# Side-chain swaps in a minibinder for an ArsR-type helix-turn-helix protein

A tyrosine on one of the target's helices stood out at this site, with glycines and an alanine nearby and strands and loops alongside. The target was an HTH ArsR-type domain-containing protein from the TACK group, possibly a single domain of it, and the binder was a 75-residue miniprotein. Every structure and effect reported here came from computational prediction, and none was measured.

Target sequence: MSIQEVREKLKVYRALDNEIRLRILLTLSKESPLAFSDIVRRVGVEKGLLAYHIGVLKSVGLVECRYERHSSKLSKYWLTDKARKVLKELNLI

Starting binder sequence: QQQQEELRRIRQAAQEFFLLIIEIDEDEDDEEEALRLAVIVFRLKMEQNGREPTEEAIEIFERMFREAYREYRRQ

Here is the predicted structure of the unmutated complex.
Amino acid sequence: MSIQEVREKLKVYRALDNEIRLRILLTLSKESPLAFSDIVRRVGVEKGLLAYHIGVLKSVGLVECRYERHSSKLSKYWLTDKARKVLKELNLI
Amino acid sequence: QQQQEELRRIRQAAQEFFLLIIEIDEDEDDEEEALRLAVIVFRLKMEQNGREPTEEAIEIFERMFREAYREYRRQ
Repeated sequence: MSIQEVREKLKVYRALDNEIRLRILLTLSKESPLAFSDIVRRVGVEKGLLAYHIGVLKSVGLVECRYERHSSKLSKYWLTDKARKVLKELNLI
Repeated sequence: QQQQEELRRIRQAAQEFFLLIIEIDEDEDDEEEALRLAVIVFRLKMEQNGREPTEEAIEIFERMFREAYREYRRQ
């Protein structure tokens, strides 16, 4: 395993080392896709706090967002295959 | 210079968080709500790094966020 590959893995594990982010990932593992507001409701944290943690998870490729255009449609969030693999390795799913 | 580096960091944060807020706020046309959420994210990022933003840093962030938001709306 290269140093670069080790560094990428460490970024993922740092992202997992947070209770709110783990709850987001577990929520999406049981039910995907979800709108942002649905995740707020299920995880039960303030909207800005959830936005921050979603941003962290996206930055390491554990969550992805698909965009439906215009007004009455909501962005939807999915657990990535990368996230499913890591959660399975950790026996969390 | 120290001040130039800080301004660059604030600008980068404003751009990063603008994209995040637009993503979650696609049905909302309210610049003030978008800014409110962006400031929350900015404070949380600073706190995670062991820092508390000054009022000046927040004002600079707000200005840069509004510039990005208004440019986005013009397109």

In the starting model, the binder's second helix ran along target Lys47, Gly48, Leu49 and Tyr52. Its first helix and the following loop reached target Phe36, Ala51, Lys58 and the strands. Each trial made swaps in the working design, the best binder up to that point, and was compared with it.

## Trial 1: E23R

Binder Glu23, in the first helix, formed a salt bridge with target Lys58, lay against Cys65 and Tyr77, and hydrogen-bonded to Tyr77 and, through the backbone, Ser75. Arginine here was strongly disfavored by the calculation. The binder could no longer be placed reliably, probably because a positive charge now faced the lysine.

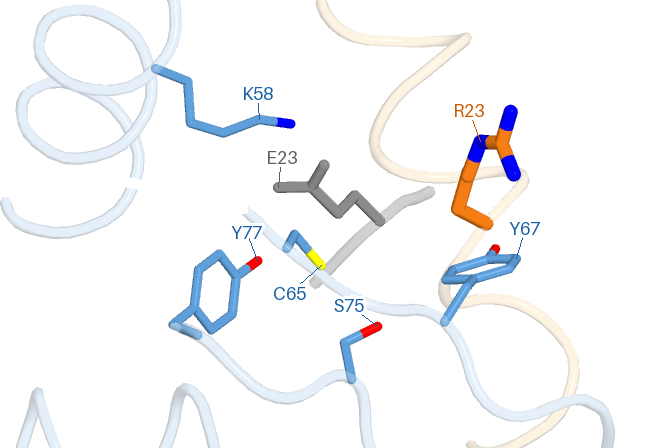
E23R overlaid on the working design's pose near target Lys58, Cys65 and Tyr77, with the old side chain gray, the new one orange and target residues blue. In every panel, a dashed line is a polar contact in that particular model; only those that persist from model to model count as bonds in the text.

## Trial 2: L20I and V41S

Binder Leu20, in the first helix, rested on target Ala51, and Val41, in the second, on Tyr52. The double swap ranked lower. Ile20 still met Ala51, while Ser41 stayed against Tyr52 and hydrogen-bonded to the Gly48 backbone. Binder Phe17 reached Tyr52, but Glu23 no longer leaned on Tyr77. The new bond may not have repaid the lost nonpolar surface, though either swap could have been responsible.

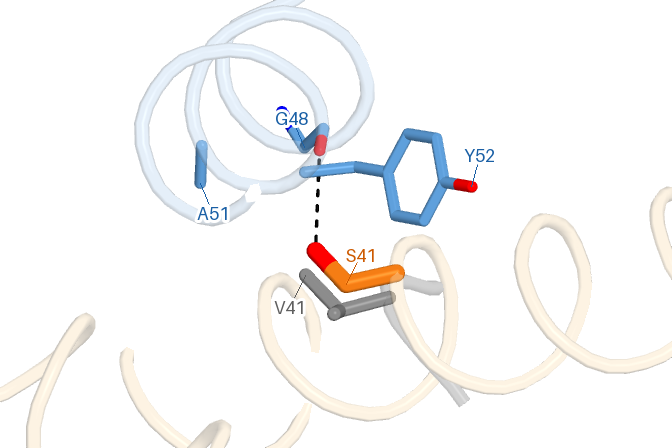
V41S beside target Gly48, Ala51 and Tyr52.

## Trial 3: K45L

Binder Lys45, in the second helix, lay against target Tyr52. With leucine in its place, the design was much less likely to bind, by the model, and no dependable arrangement emerged. Leucine often suits an aromatic neighbor, but its branched bulk may have fitted poorly where a flexible lysine could bend away.

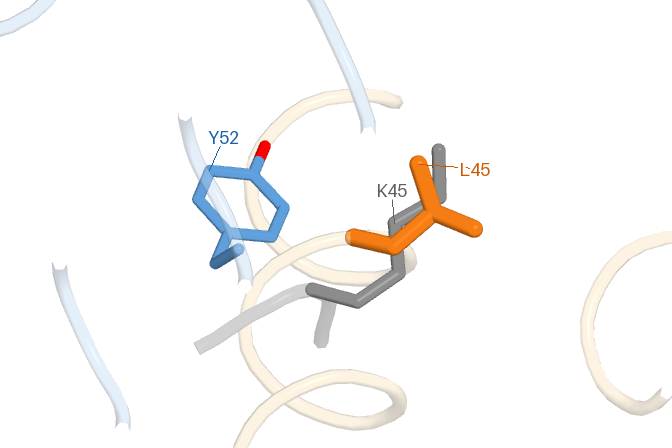
K45L next to target Tyr52.

## Trial 4: R36K and Q48R

Both swaps fell in the binder's second helix, where Arg36 grazed target Glu46 and Gln48 sat against Tyr52. Together they were predicted to be very harmful, leaving the binding geometry uncertain. A long, charged arginine may have suited the tyrosine's surroundings poorly, but its effect could not be separated from that of R36K.

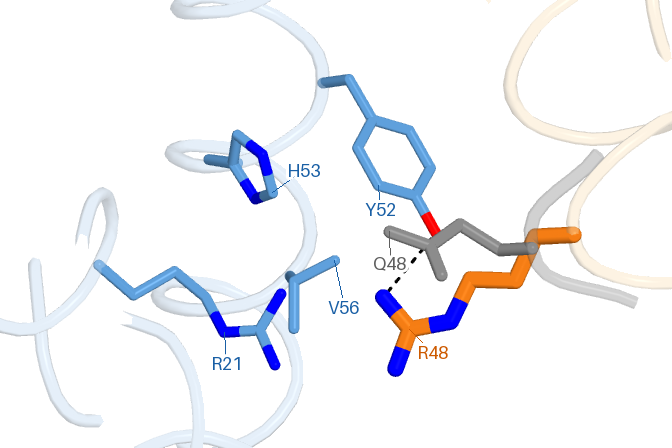
Q48R with target Arg21, Tyr52, His53 and Val56.

## Trial 5: Q48I

Binder Gln48, the neighbor of target Tyr52, became isoleucine. This was computed to be highly unfavorable, and the model settled on no convincing complex. Glutamine is slender, neutral and polar, and a stiff, branched side chain perhaps could not lie along the ring in the same way.

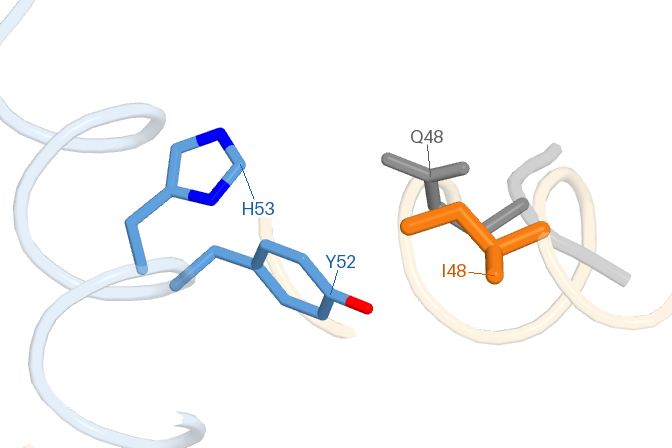
Q48I beside target Tyr52 and His53.

## Trial 6: E23V

Valine replaced binder Glu23, the salt-bridge partner of target Lys58. The variant ranked far lower and had no trustworthy placement. Since valine is uncharged, repulsion could not be the whole explanation at this position. The acid's reach and its attraction to the lysine probably mattered in themselves.

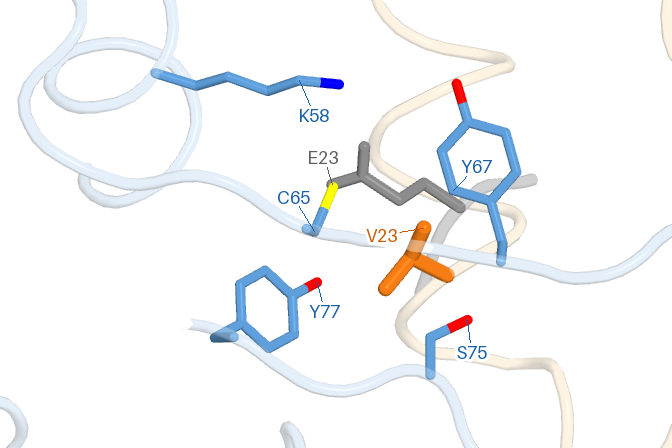
E23V facing target Lys58, Cys65 and Tyr77.

## Trial 7: L37M

Binder Leu37, in the second helix, leaned on target Lys47. The calculation disfavored methionine here. Met37 touched both Lys47 and Gly48, while binder Gln48 traded its close fit against Tyr52 for a hydrogen bond to it. That shift or methionine's greater flexibility may have been costly, but the contacts offered no clear explanation.

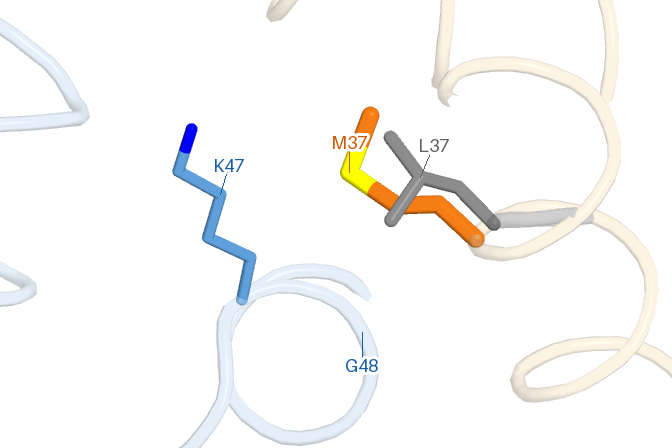
L37M against target Lys47 and Gly48.

## Trial 8: E23R and I24G

Binder Glu23 paired with target Lys58, and Ile24, in the adjoining loop, rested on Phe36. By the model, swapping both made binding far less likely, and the binder's position became unclear. Glycine removed a nonpolar partner for the phenylalanine, but E23R alone had already been a large setback, so the cost of I24G remained unknown.

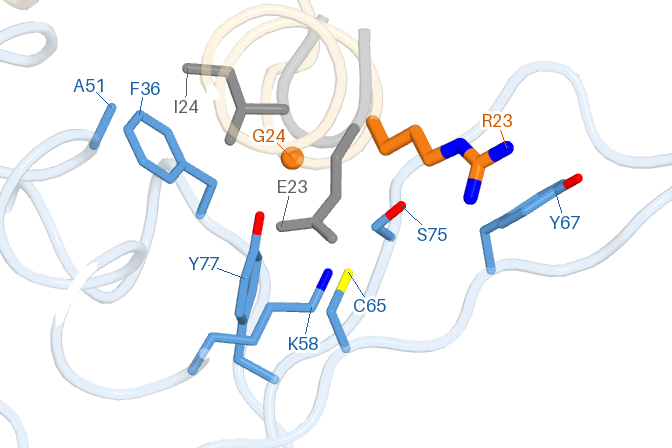
E23R and I24G near target Phe36, Lys58 and Tyr77.

## Trial 9: K45A

Binder Lys45, which lay against target Tyr52, was shortened to alanine. The calculation strongly favored this swap. Ala45 only brushed the tyrosine, so the gain probably came from relieving crowding or removing a charge, a reading consistent with the leucine result. Alanine is also a good helix former. K45A was carried into the working design.

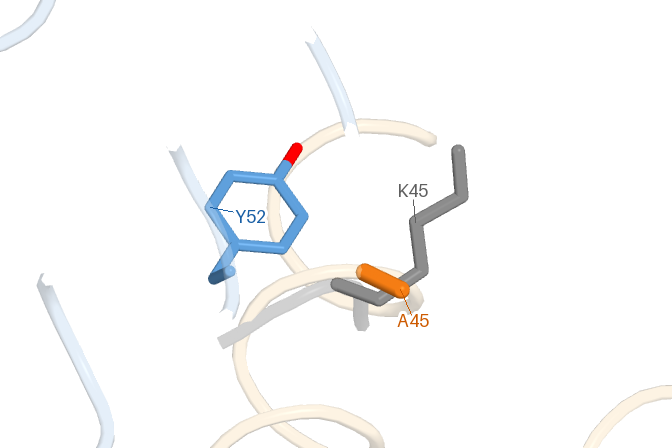
K45A next to target Tyr52.

## Trial 10: I24M and A45L

In the new working design, binder Ile24 rested on target Phe36 and Ala45 skimmed Tyr52. The pair of swaps was computed to be very unfavorable and yielded no reliable complex. Leucine at position 45 had fared badly before, so its bulk was a plausible cause, although I24M may have contributed.

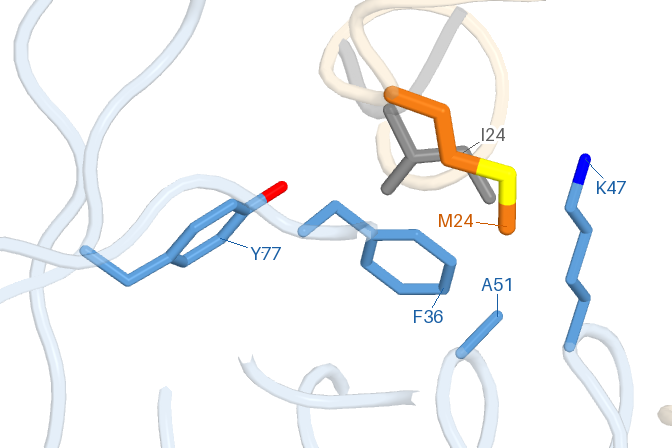
I24M among target Phe36, Lys47, Ala51 and Tyr77.

## Trial 11: L20M and E23M

Binder Leu20 now lay over target Gly55, while Glu23 kept its contacts with Lys58 and the strands. The double methionine variant ranked much lower, with its placement in doubt. Methionine has the length to stand in for glutamate but cannot form a salt bridge, which may have been enough to explain the drop. L20M could not be judged separately.

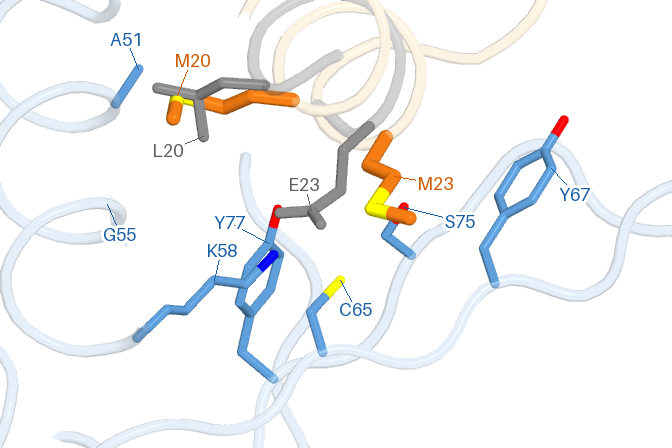
L20M and E23M near target Ala51, Gly55, Lys58 and Cys65.

## Trial 12: R36G and V41D

Binder Arg36 now formed a salt bridge with target Glu46, and Val41 nestled against Ala51 and Tyr52. Changing both was predicted to be severely harmful, and the model found no credible way to seat the binder. Glycine removed the charge pair and may have loosened the helix, while aspartate put a charge on a largely nonpolar patch. Either could have been decisive.

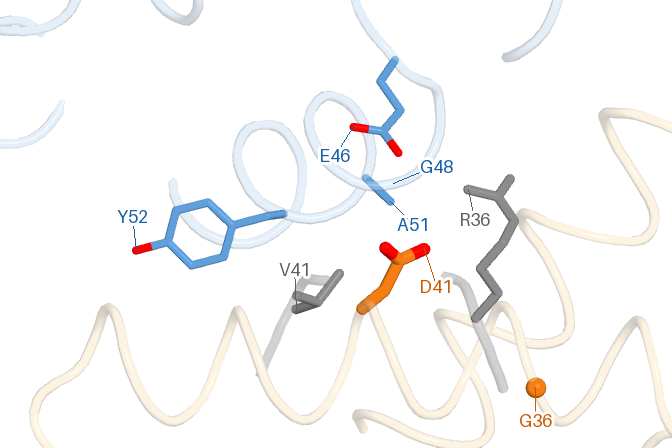
R36G and V41D with target Glu46, Gly48, Ala51 and Tyr52.

## Trial 13: E23R

Binder Glu23, still paired with target Lys58, was swapped for arginine in the design carrying Ala45. The result was again heavily disfavored by the calculation and had no well-defined binding mode. The improvement near Tyr52 apparently could not offset a charge reversal elsewhere in the interface.

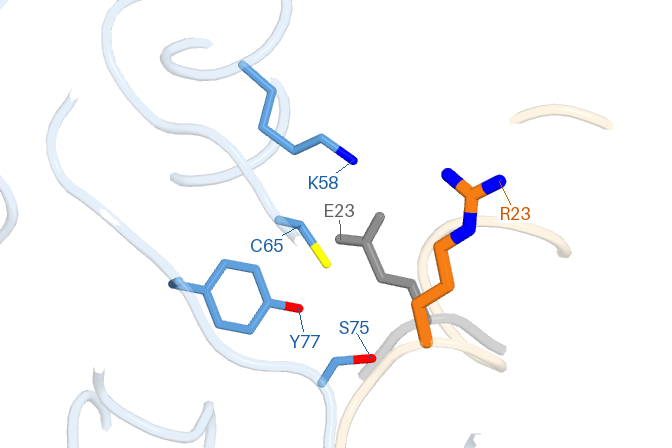
E23R facing target Lys58, Cys65, Ser75 and Tyr77.

## Trial 14: D27L and A45T

Binder Asp27, in the loop, made only glancing contact with target Lys73, as Ala45 did with Tyr52. This variant ranked higher. Leu27 had no lasting contact with the target, and Thr45 still only brushed the tyrosine.

The differences appeared elsewhere. Binder Asp25 settled against target Leu74 and Ser75 and hydrogen-bonded to the Ser75 backbone, while Glu23 lost its hold on Tyr77. Removing an acid from a very acidic loop may have let it rearrange, but neither swap was tested alone. Both joined the working design.

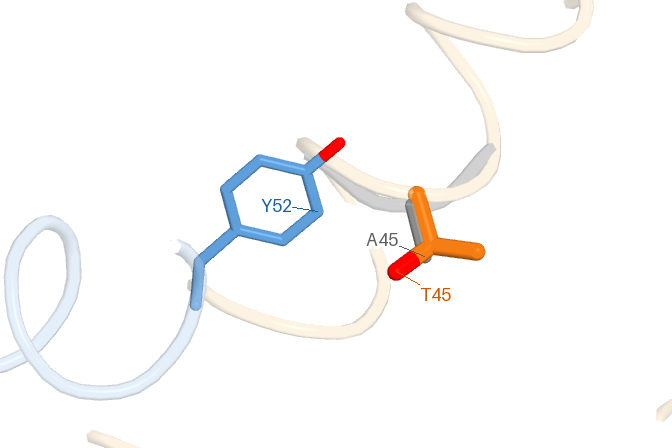
A45T next to target Tyr52.

## Trial 15: E23R and A38G

Binder Glu23 still engaged target Lys58, Cys65 and Ser75, whereas Ala38, in the second helix, had no consistent target contact. The calculation found the two swaps highly unfavorable.

This time the complex could be inspected. Arg23 touched Cys65 and Tyr67 and kept the backbone bond to Ser75, but its positive charge sat close to Lys58, supporting the idea of repulsion. Binder Glu26 also lost its contacts with target Ser37. Gly38 stayed clear of the target, though it may have weakened the helix.

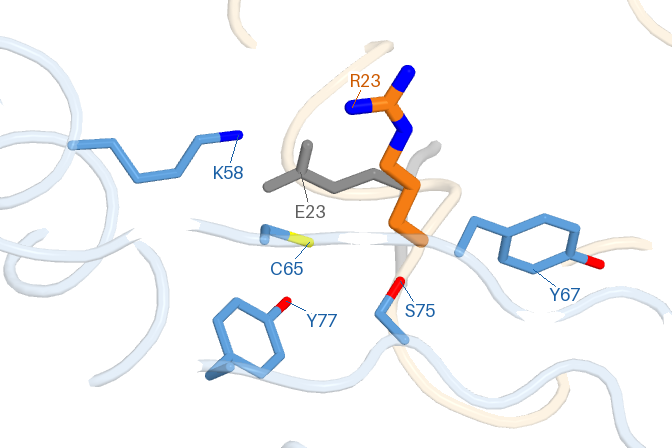
E23R with target Lys58, Cys65, Tyr67 and Ser75.

## Trial 16: E26I

In the working design, binder Glu26 reached from the loop to target Phe36 and Ser37, hydrogen-bonding to the serine's side chain and backbone. Isoleucine made the design much less likely to bind, by the model, and left its orientation unresolved. A nonpolar side chain might have suited Phe36, but it could not accept those hydrogen bonds.

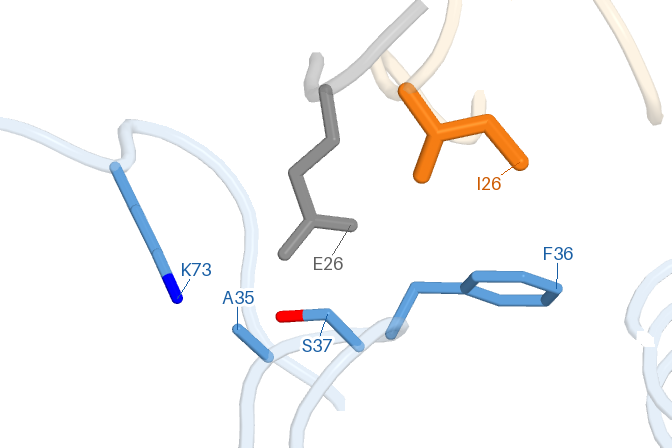
E26I overlaid on the working design's pose near target Ala35, Phe36, Ser37 and Lys73.

## Trial 17: V41S and T45A

Binder Val41 sat against target Ala51 and Tyr52, and Thr45 lightly touched Tyr52. The combination ranked far lower. Ser41 again hydrogen-bonded to the Gly48 backbone and met Tyr52, but it lost Ala51. Ala45 skimmed the tyrosine, and binder Leu37 gained contact with Gly48. Alanine at position 45 had done well before, which made the loss of valine's nonpolar fit the likelier cause, though this was not isolated.

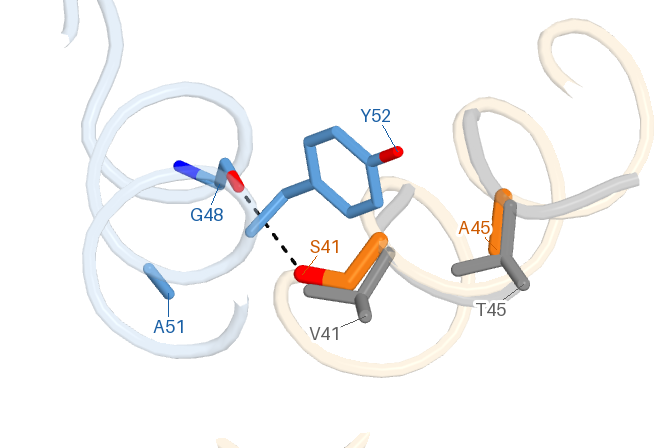
V41S and T45A beside target Gly48, Ala51 and Tyr52.

## Trial 18: I24P and E26K

Binder Ile24 and Glu26 both touched target Phe36, and Glu26 also bonded to Ser37. The swaps were predicted to do great harm, and no reliable pose remained. Lysine cannot accept the hydrogen bonds that glutamate did, and proline may have distorted the loop. Their separate effects were unknown.

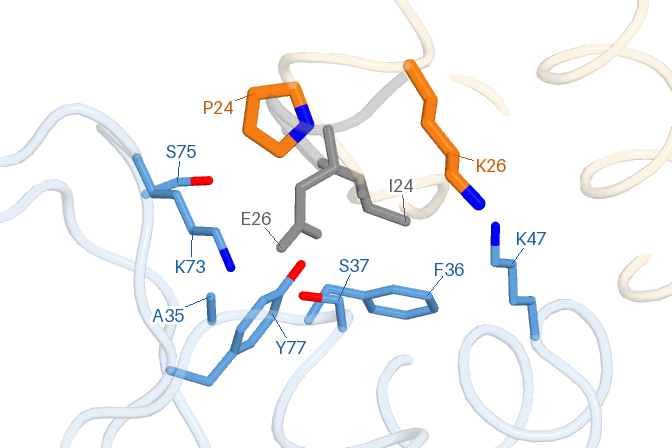
I24P and E26K overlaid on the working design's pose near target Phe36, Ser37 and Lys73.

## The final design and what the target wants

The best design came from trial 14 and differed from the start by D27L and K45T, the latter reached by way of alanine. It ranked far higher than the starting binder, and its interface was predicted with confidence.

Final binder sequence: QQQQEELRRIRQAAQEFFLLIIEIDELEDDEEEALRLAVIVFRLTMEQNGREPTEEAIEIFERMFREAYREYRRQ

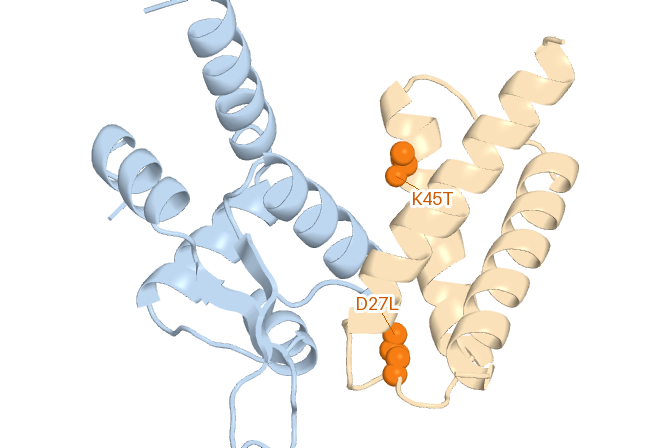
The final complex, with the target pale blue, the binder pale orange and the side chains that differ from the start as orange spheres.

The predictions favored two acidic anchors on the binder: Glu23 paired with target Lys58, and Glu26 hydrogen-bonded to target Ser37. Single swaps supported both. Beside them, binder Asp25 bonded to the target's Ser75 backbone and Ile24 gave Phe36 a nonpolar partner, though neither was tested alone.

Along the target's helix, the favored design used aliphatic side chains, with binder Leu20 over Gly55, Leu37 on Lys47, Ile40 over Gly48, Val41 against Ala51 and Tyr52, and Leu44 against Leu49 and Tyr52. Binder Arg36 added a salt bridge to target Glu46. Of these, only Leu37 was swapped alone, and it ranked above methionine. Around target Tyr52, the calculation preferred a small residue at binder position 45 and a slender, neutral glutamine at 48.

The predictions argued against positive or nonpolar side chains at binder positions 23 and 26, leucine or lysine at 45, and isoleucine at 48. Less certainly, they disfavored serine or aspartate at 41. Overall, they favored keeping the acids matched to their partners and leaving the tyrosine enough room.